# Antibody mutations against a putative pre-16S rRNA nuclease

The target is a putative pre-16S rRNA nuclease from bacteria of the candidate phyla.

Target sequence: MSNLLSVDIGKKRTGICLCLDGIILPQKAIKTYELEKVLKKYILDYNIEQIIFGVPLDKDGKDNEMSLWVKDLVGKMNICGVDKIFFNERLTTKESERLIRESGLKEKKEEIVDSISAMIIMKEYLNFEREK

Starting antibody Fv: VH: EVQLQQSGAELVRPGASVKLSCKASGYTFTKSYMHWVKQTPVHGLEWIGAIDTEYSITVYNQKFKGKATLTADISSTTAYMELRSLTSEDSAVYFCISELNEVEKIYWGQGTTLTVSS VL: DIVMTQSPSSLAVSAGEKVTLSCKSSQSLQNSFEGNNFLAWYQQKPGLSPTLLIYWASTRHSGVPDRFTGSGSGTDFTLTITSVQAEDLAVYYCKQYRPRWTFGGGTKLEIK

Predicted starting complex, target first:
Amino acid sequence: MSNLLSVDIGKKRTGICLCLDGIILPQKAIKTYELEKVLKKYILDYNIEQIIFGVPLDKDGKDNEMSLWVKDLVGKMNICGVDKIFFNERLTTKESERLIRESGLKEKKEEIVDSISAMIIMKEYLNFEREK
Amino acid sequence: EVQLQQSGAELVRPGASVKLSCKASGYTFTKSYMHWVKQTPVHGLEWIGAIDTEYSITVYNQKFKGKATLTADISSTTAYMELRSLTSEDSAVYFCISELNEVEKIYWGQGTTLTVSS
Amino acid sequence: DIVMTQSPSSLAVSAGEKVTLSCKSSQSLQNSFEGNNFLAWYQQKPGLSPTLLIYWASTRHSGVPDRFTGSGSGTDFTLTITSVQAEDLAVYYCKQYRPRWTFGGGTKLEIK
């Protein structure tokens, strides 16, 4: 099974989630200015085959200022040997809030909890791939 | 034109260490991964590991952990591989390979022959 | 670790003949979204460094003659050389180029 990384890029912080042999492992969130360095380390350490970047498309499925900024940032990174996928974040605010509430109520939020959006991206991507 | 100039052939005794060099030119050194590969008649091409030249992040084939150490010097645009505790099994041709951001931009050095002989 | 298996290990053909070299991976090299395959073919002539022939399984690198054709997907890949020429005397390697590289064992091509 492929080793995957999902990434939810924000202006200041970026959420990260691994999938190793089908096991989903949210990671410690990082500062976005460290993104290229951190991705290179994950790629080499875990032999990552695909990176799924969440893009926050508008309600019509079209790019907006934020999604274009994400695509531009990724396009400028020098990461090699990895398939780069832009995946539409179609999560409802209610579902994201529910998952955050469930995790936040049970444990204290650390930088790992801040990667819940990247975990949701991973889960949705894997469901999309399974139903193809 | 991308060029990788590797250091010359080495003849060394068992137990010694050797440091092979790979001088890069013709591209932005920090926008690359430098890979090292061992070639022998018995095993063919074996990937030793890679280093990200900007941040010096390394990864090694498990077979070569403890044997090889990869470093890079940005100011001289030179990558290095040190091989320690040499044995006759380390006799090989060693290549450095630069991998740039586009998949077809892969450049091989000319190879360095290492002979370990008592 | 992705194991790459090449066959045959060697072969000899007459100039002008067609050859087909096989490369199999222990895991799929195909991107499930775009269909790209992380598979390359290299040619190594005696005494020289390997040179890139094919990448993405089927894309010829610049300057590679049309007689070299890569095909296949997933776990099974083929390098075909139509009308082999004397200068094609080499060892041919496949490589999977996920971040941690592995090479096939090579196929030696000799011209009778």

The site spans a helix bearing Lys37, Lys40 and Leu44, a loop containing Glu49, and a loop running from Asn78 through Gly81 into a strand at Asp83.

Binder residues are marked VH or VL, and all others belong to the target. Numbering is sequential along each chain. Every structure, gain, loss and neutral effect here is computed rather than measured. The starting design is the current lead until a variant improves on it.

## The VL loops and CDR-H2

Does VL proline 99 to serine reduce predicted binding?

Result: Yes, it reduces it. The proline rests against Ile43 and Gly81, whereas the variant cannot be placed reliably. The ring may supply both nonpolar contact and loop rigidity.

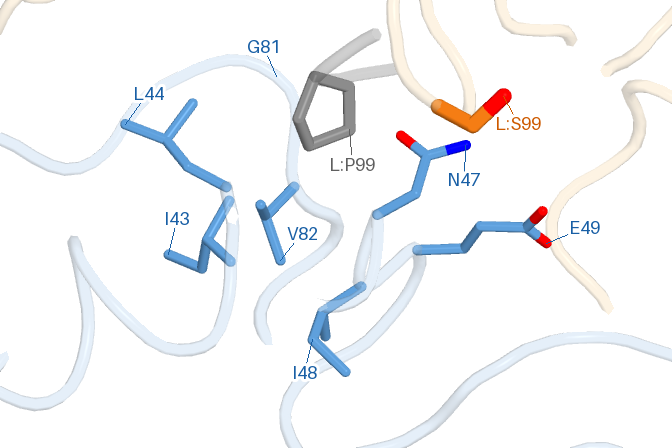
VL proline 99 (gray) to serine (orange), overlaid on the earlier pose, with target residues including Ile43 and Gly81 in blue. These views use one predicted model apiece and draw its polar contacts as dashes; a bond that most other predictions lack is treated as absent in the text.

After VH tyrosine 55 to glycine and VL phenylalanine 38 to methionine, does predicted binding go down?

Result: Yes, it goes down. The tyrosine lies against Lys37 and Lys40, the phenylalanine against Gly81 and Asp83. Without both rings the pose is uncertain, and neither mutation can be singled out.

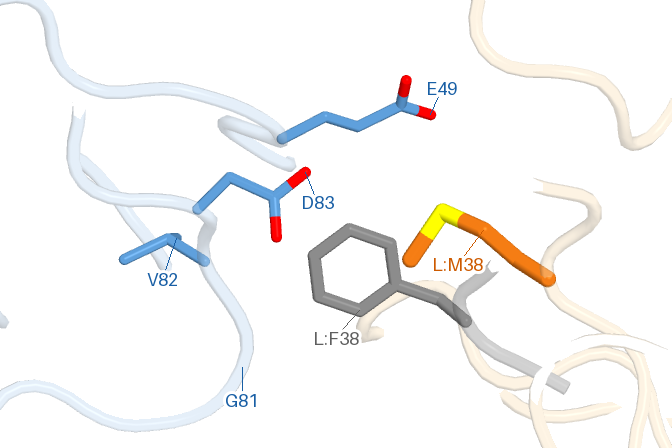
VL phenylalanine 38 to methionine, near Gly81, Val82 and Asp83.

Does VL serine 32 to arginine, with VL proline 99 to tyrosine, favour or disfavour modelled binding?

Result: It disfavours binding. The serine only grazes Gln50 and Glu129, while the proline meets Ile43 and Gly81. No dependable pose emerges, and losing the proline may be explanation enough.

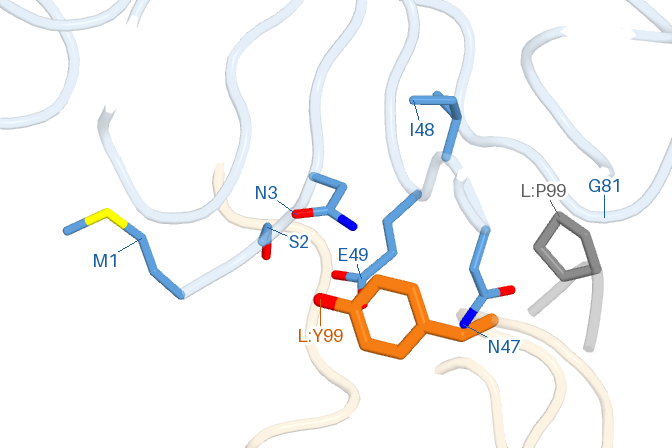
VL proline 99 to tyrosine, overlaid on the earlier pose near Asn47, Glu49 and Gly81.

Is VH aspartate 52 to glutamate, with VH serine 56 to aspartate, predicted to be better, worse or the same as the current lead?

Result: Better, and both mutations are carried forward. Either acid at VH position 52 forms a salt bridge with Lys40, and VH position 56 makes no lasting contact before or after. The contacts do not explain the gain.

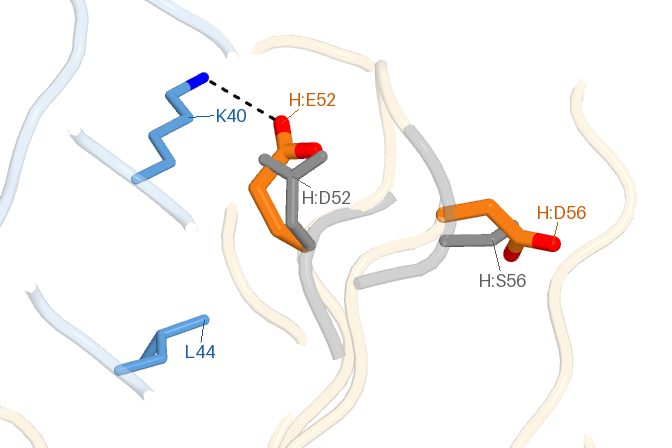
VH aspartate 52 to glutamate and VH serine 56 to aspartate, with Lys40 and Leu44.

## CDR-L1, CDR-L3 and CDR-H3

What is the computed verdict on VL asparagine 31 to tyrosine?

Result: Strongly detrimental. The asparagine hydrogen-bonds to Gln50 and Asp83, and the variant has no clear placement. A bulky ring probably fits poorly in this polar spot.

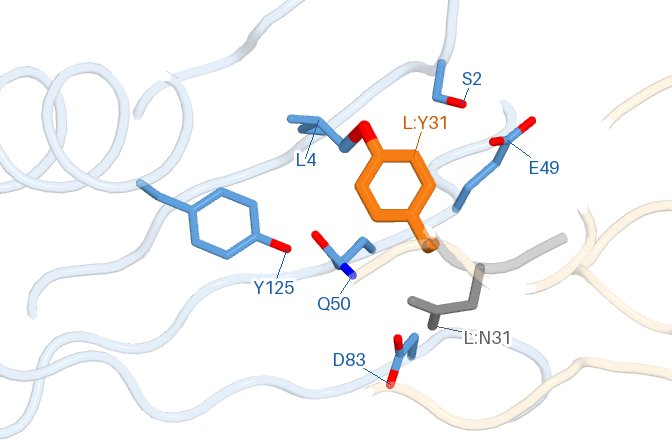
VL asparagine 31 to tyrosine, near Gln50 and Asp83.

Is VL serine 32 to glutamine, with VL tyrosine 97 to proline, predicted to be affinity-enhancing, affinity-reducing or affinity-neutral?

Result: Sharply affinity-reducing. The serine only brushes Glu129, and the tyrosine Gly81. The new pose is unresolved, but proline might distort CDR-L3.

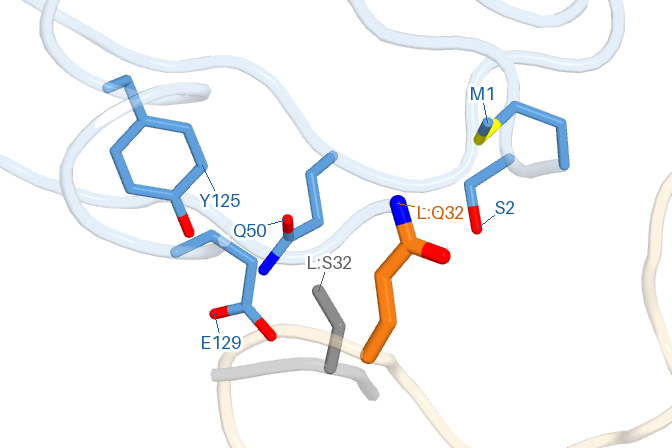
VL serine 32 to glutamine, near Gln50 and Glu129.

Does VH asparagine 101 to arginine, with VL phenylalanine 33 to leucine, reduce predicted binding?

Result: Yes, greatly. The asparagine contacts Asn78, and the phenylalanine contacts Ile85, Tyr125, Phe128 and Glu129. With two mutations and no trustworthy pose, the cause stays open.

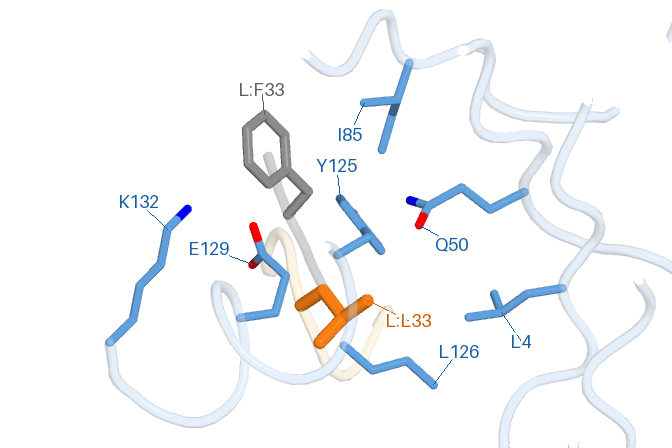
VL phenylalanine 33 to leucine, near Ile85, Tyr125 and Glu129.

After VH asparagine 101 to leucine and VL proline 99 to glycine, does modelled binding fall?

Result: Yes, steeply. In the current lead, the asparagine meets Asn78 and the proline meets Ile43 and Asn47. The variant finds no definite position. Glycine may loosen CDR-L3, though the leucine could also contribute.

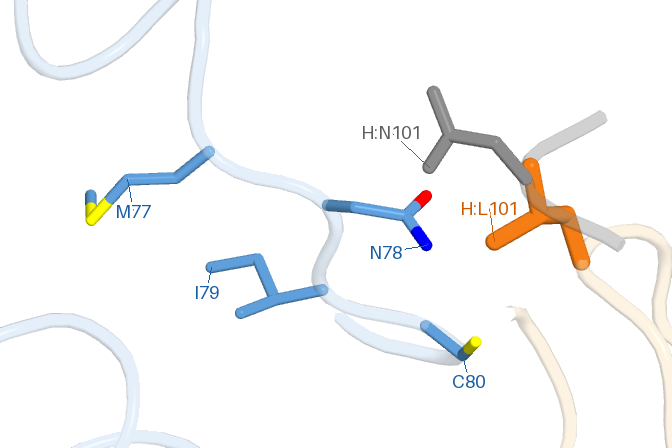
VH asparagine 101 to leucine, near Asn78 and Cys80.

Does VH glutamate 52 to aspartate, with VL proline 99 to serine, favour or disfavour predicted binding?

Result: It strongly disfavours binding. The pair shortens the acid that pairs with Lys40 and removes the ring beside Ile43 and Asn47, leaving the pose in doubt. This serine is already unfavourable alone, so the aspartate need not be responsible.

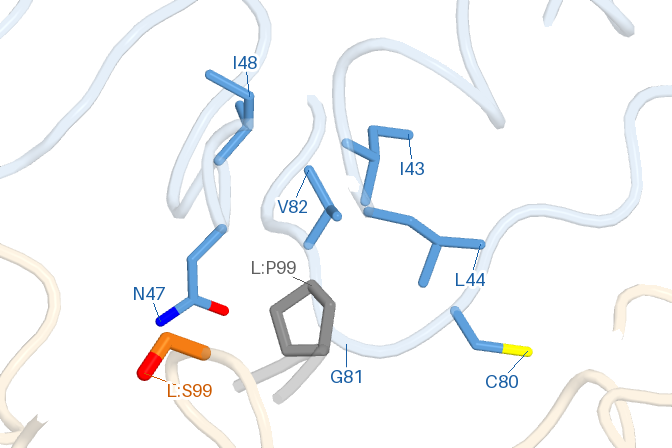
VL proline 99 to serine, overlaid on the earlier pose near Ile43, Asn47 and Gly81.

Is VL serine 32 to lysine predicted to bind better, worse or the same as the current lead?

Result: Far better, and it becomes the current lead. Where serine skims Glu129, lysine lies against Gln50 and hydrogen-bonds through its own backbone to Asp83. New hydrogen bonds also join VL Gln27 to Glu49, and VL Arg98 to the backbones of Glu49 and Gly81.

Meanwhile, VH Glu54 loses its salt bridge to Lys40, VL Asn31 its hydrogen bond to Gln50, and VL Phe33 its contact with Glu129. The gain seems to reflect a resettling of the wider interface.

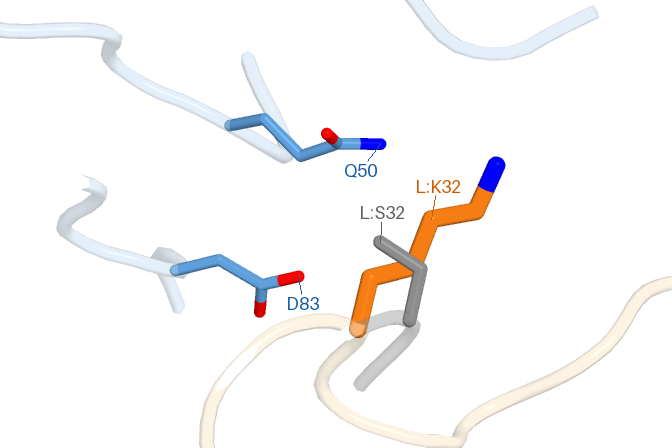
VL serine 32 to lysine near Gln50 and Asp83, with the earlier binder overlaid on the new pose.

What is the computed verdict on VH glutamate 99 to glutamine?

Result: Beneficial, and the mutation is kept. Both side chains touch Cys80, but VH Glu102 now joins in and hydrogen-bonds to the Gly81 backbone. Removing a negative charge may let this nearby acid approach. VH Glu54 also no longer sits near the like-charged Glu36, while VH Lys31 and VH Asn101 lose contacts with Asn78.

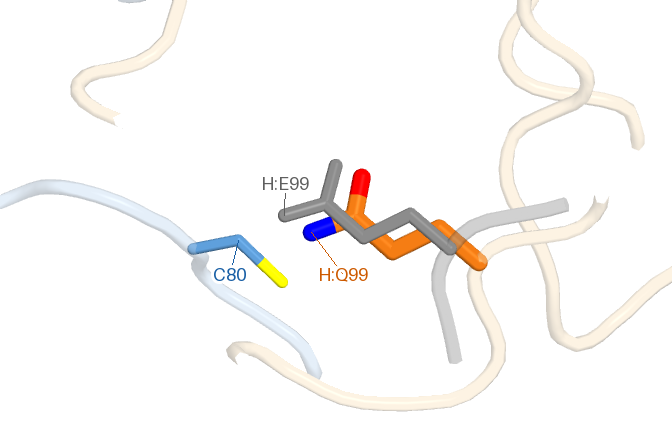
VH glutamate 99 to glutamine, beside Cys80.

## Around Lys40, Glu49 and Gly81

Is VH tyrosine 55 to arginine expected to enhance affinity, reduce it or leave it unchanged?

Result: It reduces it greatly. Tyrosine lies across Glu36, Lys37 and Lys40, whereas arginine makes no stable contact, perhaps because the lysines repel it. Also lost are the VH Tyr33 hydrogen bond to Asn78, the VH Ile57 contact with Lys40 and the VL Arg98 salt bridge to Glu49.

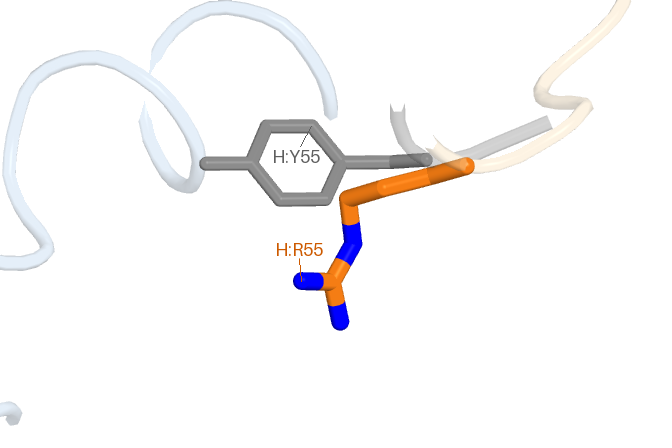
VH tyrosine 55 to arginine, with the earlier binder overlaid on the new pose and no target residue near enough to draw.

Does VH glutamate 52 to aspartate, with VL arginine 98 to valine, reduce predicted binding?

Result: Yes, severely. The glutamate pairs with Lys40, while the arginine forms salt bridges with Glu49 and Asp83 and hydrogen bonds to the Glu49 and Gly81 backbones. The variant's placement is unreliable. Valine's side chain can make none of those bonds, a plausible cause that is not tested alone.

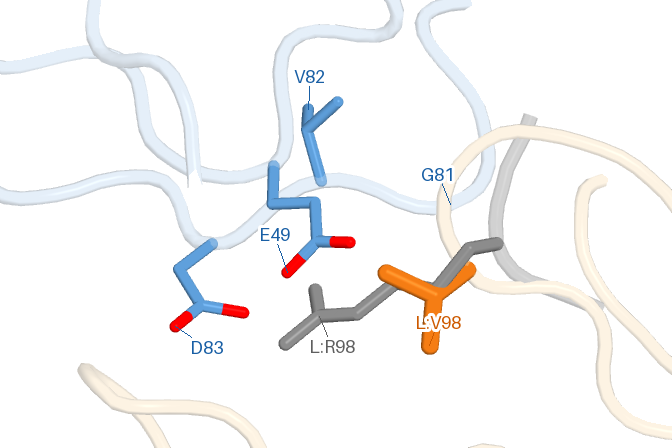
VL arginine 98 to valine, overlaid on the earlier pose near Glu49, Gly81 and Asp83.

After VL phenylalanine 38 to glutamine, does predicted binding go down?

Result: Yes, a long way. The ring covers Gly81 and Val82, while glutamine scarcely reaches Gly81, suggesting that this patch needs a broad nonpolar face. Among other shifts, VH Tyr33 trades Lys40 and Asn78 for Leu44, and VH Glu54 again approaches Glu36.

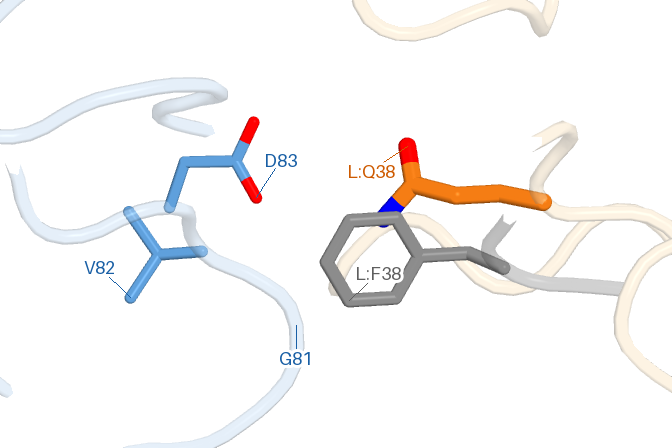
VL phenylalanine 38 to glutamine, near Gly81, Val82 and Asp83.

Does VH glutamate 52 to threonine favour or disfavour modelled binding?

Result: It does neither, so the current lead stands. Threonine gives up the Lys40 salt bridge and only grazes Lys40 and Leu44, and VH Ile57 also leaves Lys40. The bridge appears dispensable here.

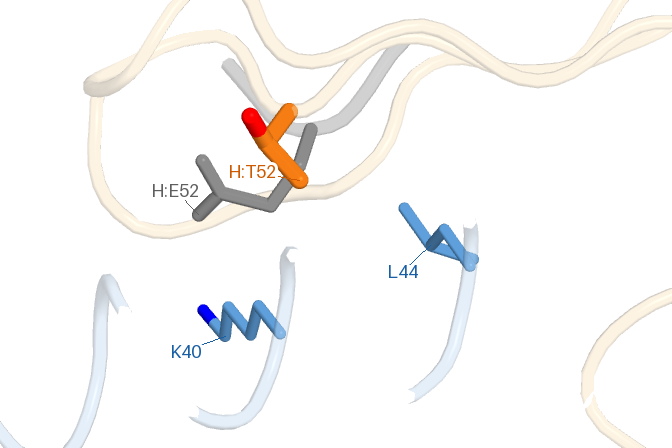
VH glutamate 52 to threonine, near Lys40 and Leu44.

Is VL glutamine 27 to tyrosine, with VL phenylalanine 33 to aspartate, predicted to bind better, worse or the same?

Result: About the same, and neither is kept. Tyrosine preserves the hydrogen bond to Glu49 and adds packing there, while aspartate touches Ile85 as phenylalanine does. Both positions seem tolerant, although opposing effects could cancel.

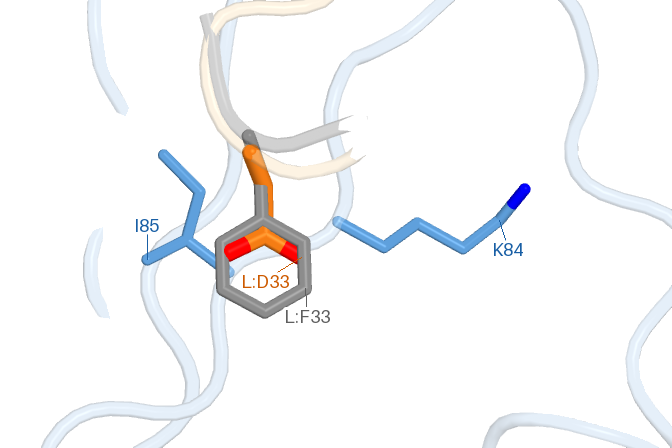
VL phenylalanine 33 to aspartate, near Lys84 and Ile85.

## The whole interface

The best design combines VH Glu52, VH Asp56, VH Gln99 and VL Lys32. It has a confidently modelled interface and is predicted to bind far better than the start.

Final sequence: VH: EVQLQQSGAELVRPGASVKLSCKASGYTFTKSYMHWVKQTPVHGLEWIGAIETEYDITVYNQKFKGKATLTADISSTTAYMELRSLTSEDSAVYFCISQLNEVEKIYWGQGTTLTVSS VL: DIVMTQSPSSLAVSAGEKVTLSCKSSQSLQNKFEGNNFLAWYQQKPGLSPTLLIYWASTRHSGVPDRFTGSGSGTDFTLTITSVQAEDLAVYYCKQYRPRWTFGGGTKLEIK

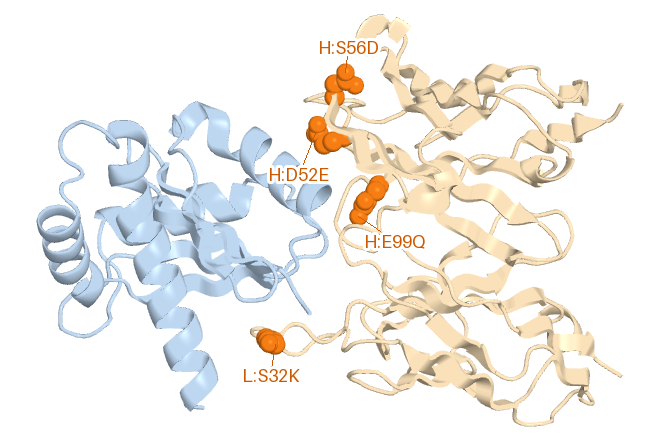
The final complex, with the target pale blue, the binder pale orange and the mutated side chains as orange spheres.

The predictions favour aromatic rings at VH Tyr55, against the helix lysines, and at VL Phe38, over Gly81 and Val82. They also favour rigid VL Pro99 beside Ile43, small polar VL Asn31 beside Asp83, long basic VL Lys32 nearby, and neutral VH Gln99 against Cys80. Positively charged VL Arg98 appears to anchor Glu49 and Asp83, though that rests on its contacts and a double mutation.

VH position 52 accepts threonine, and VL positions 27 and 33 tolerate changing together. The predictions argue against arginine at VH position 55, a bulky ring at VL position 31, glutamine at VL position 38, and giving up VL Pro99 or, probably, VL Arg98.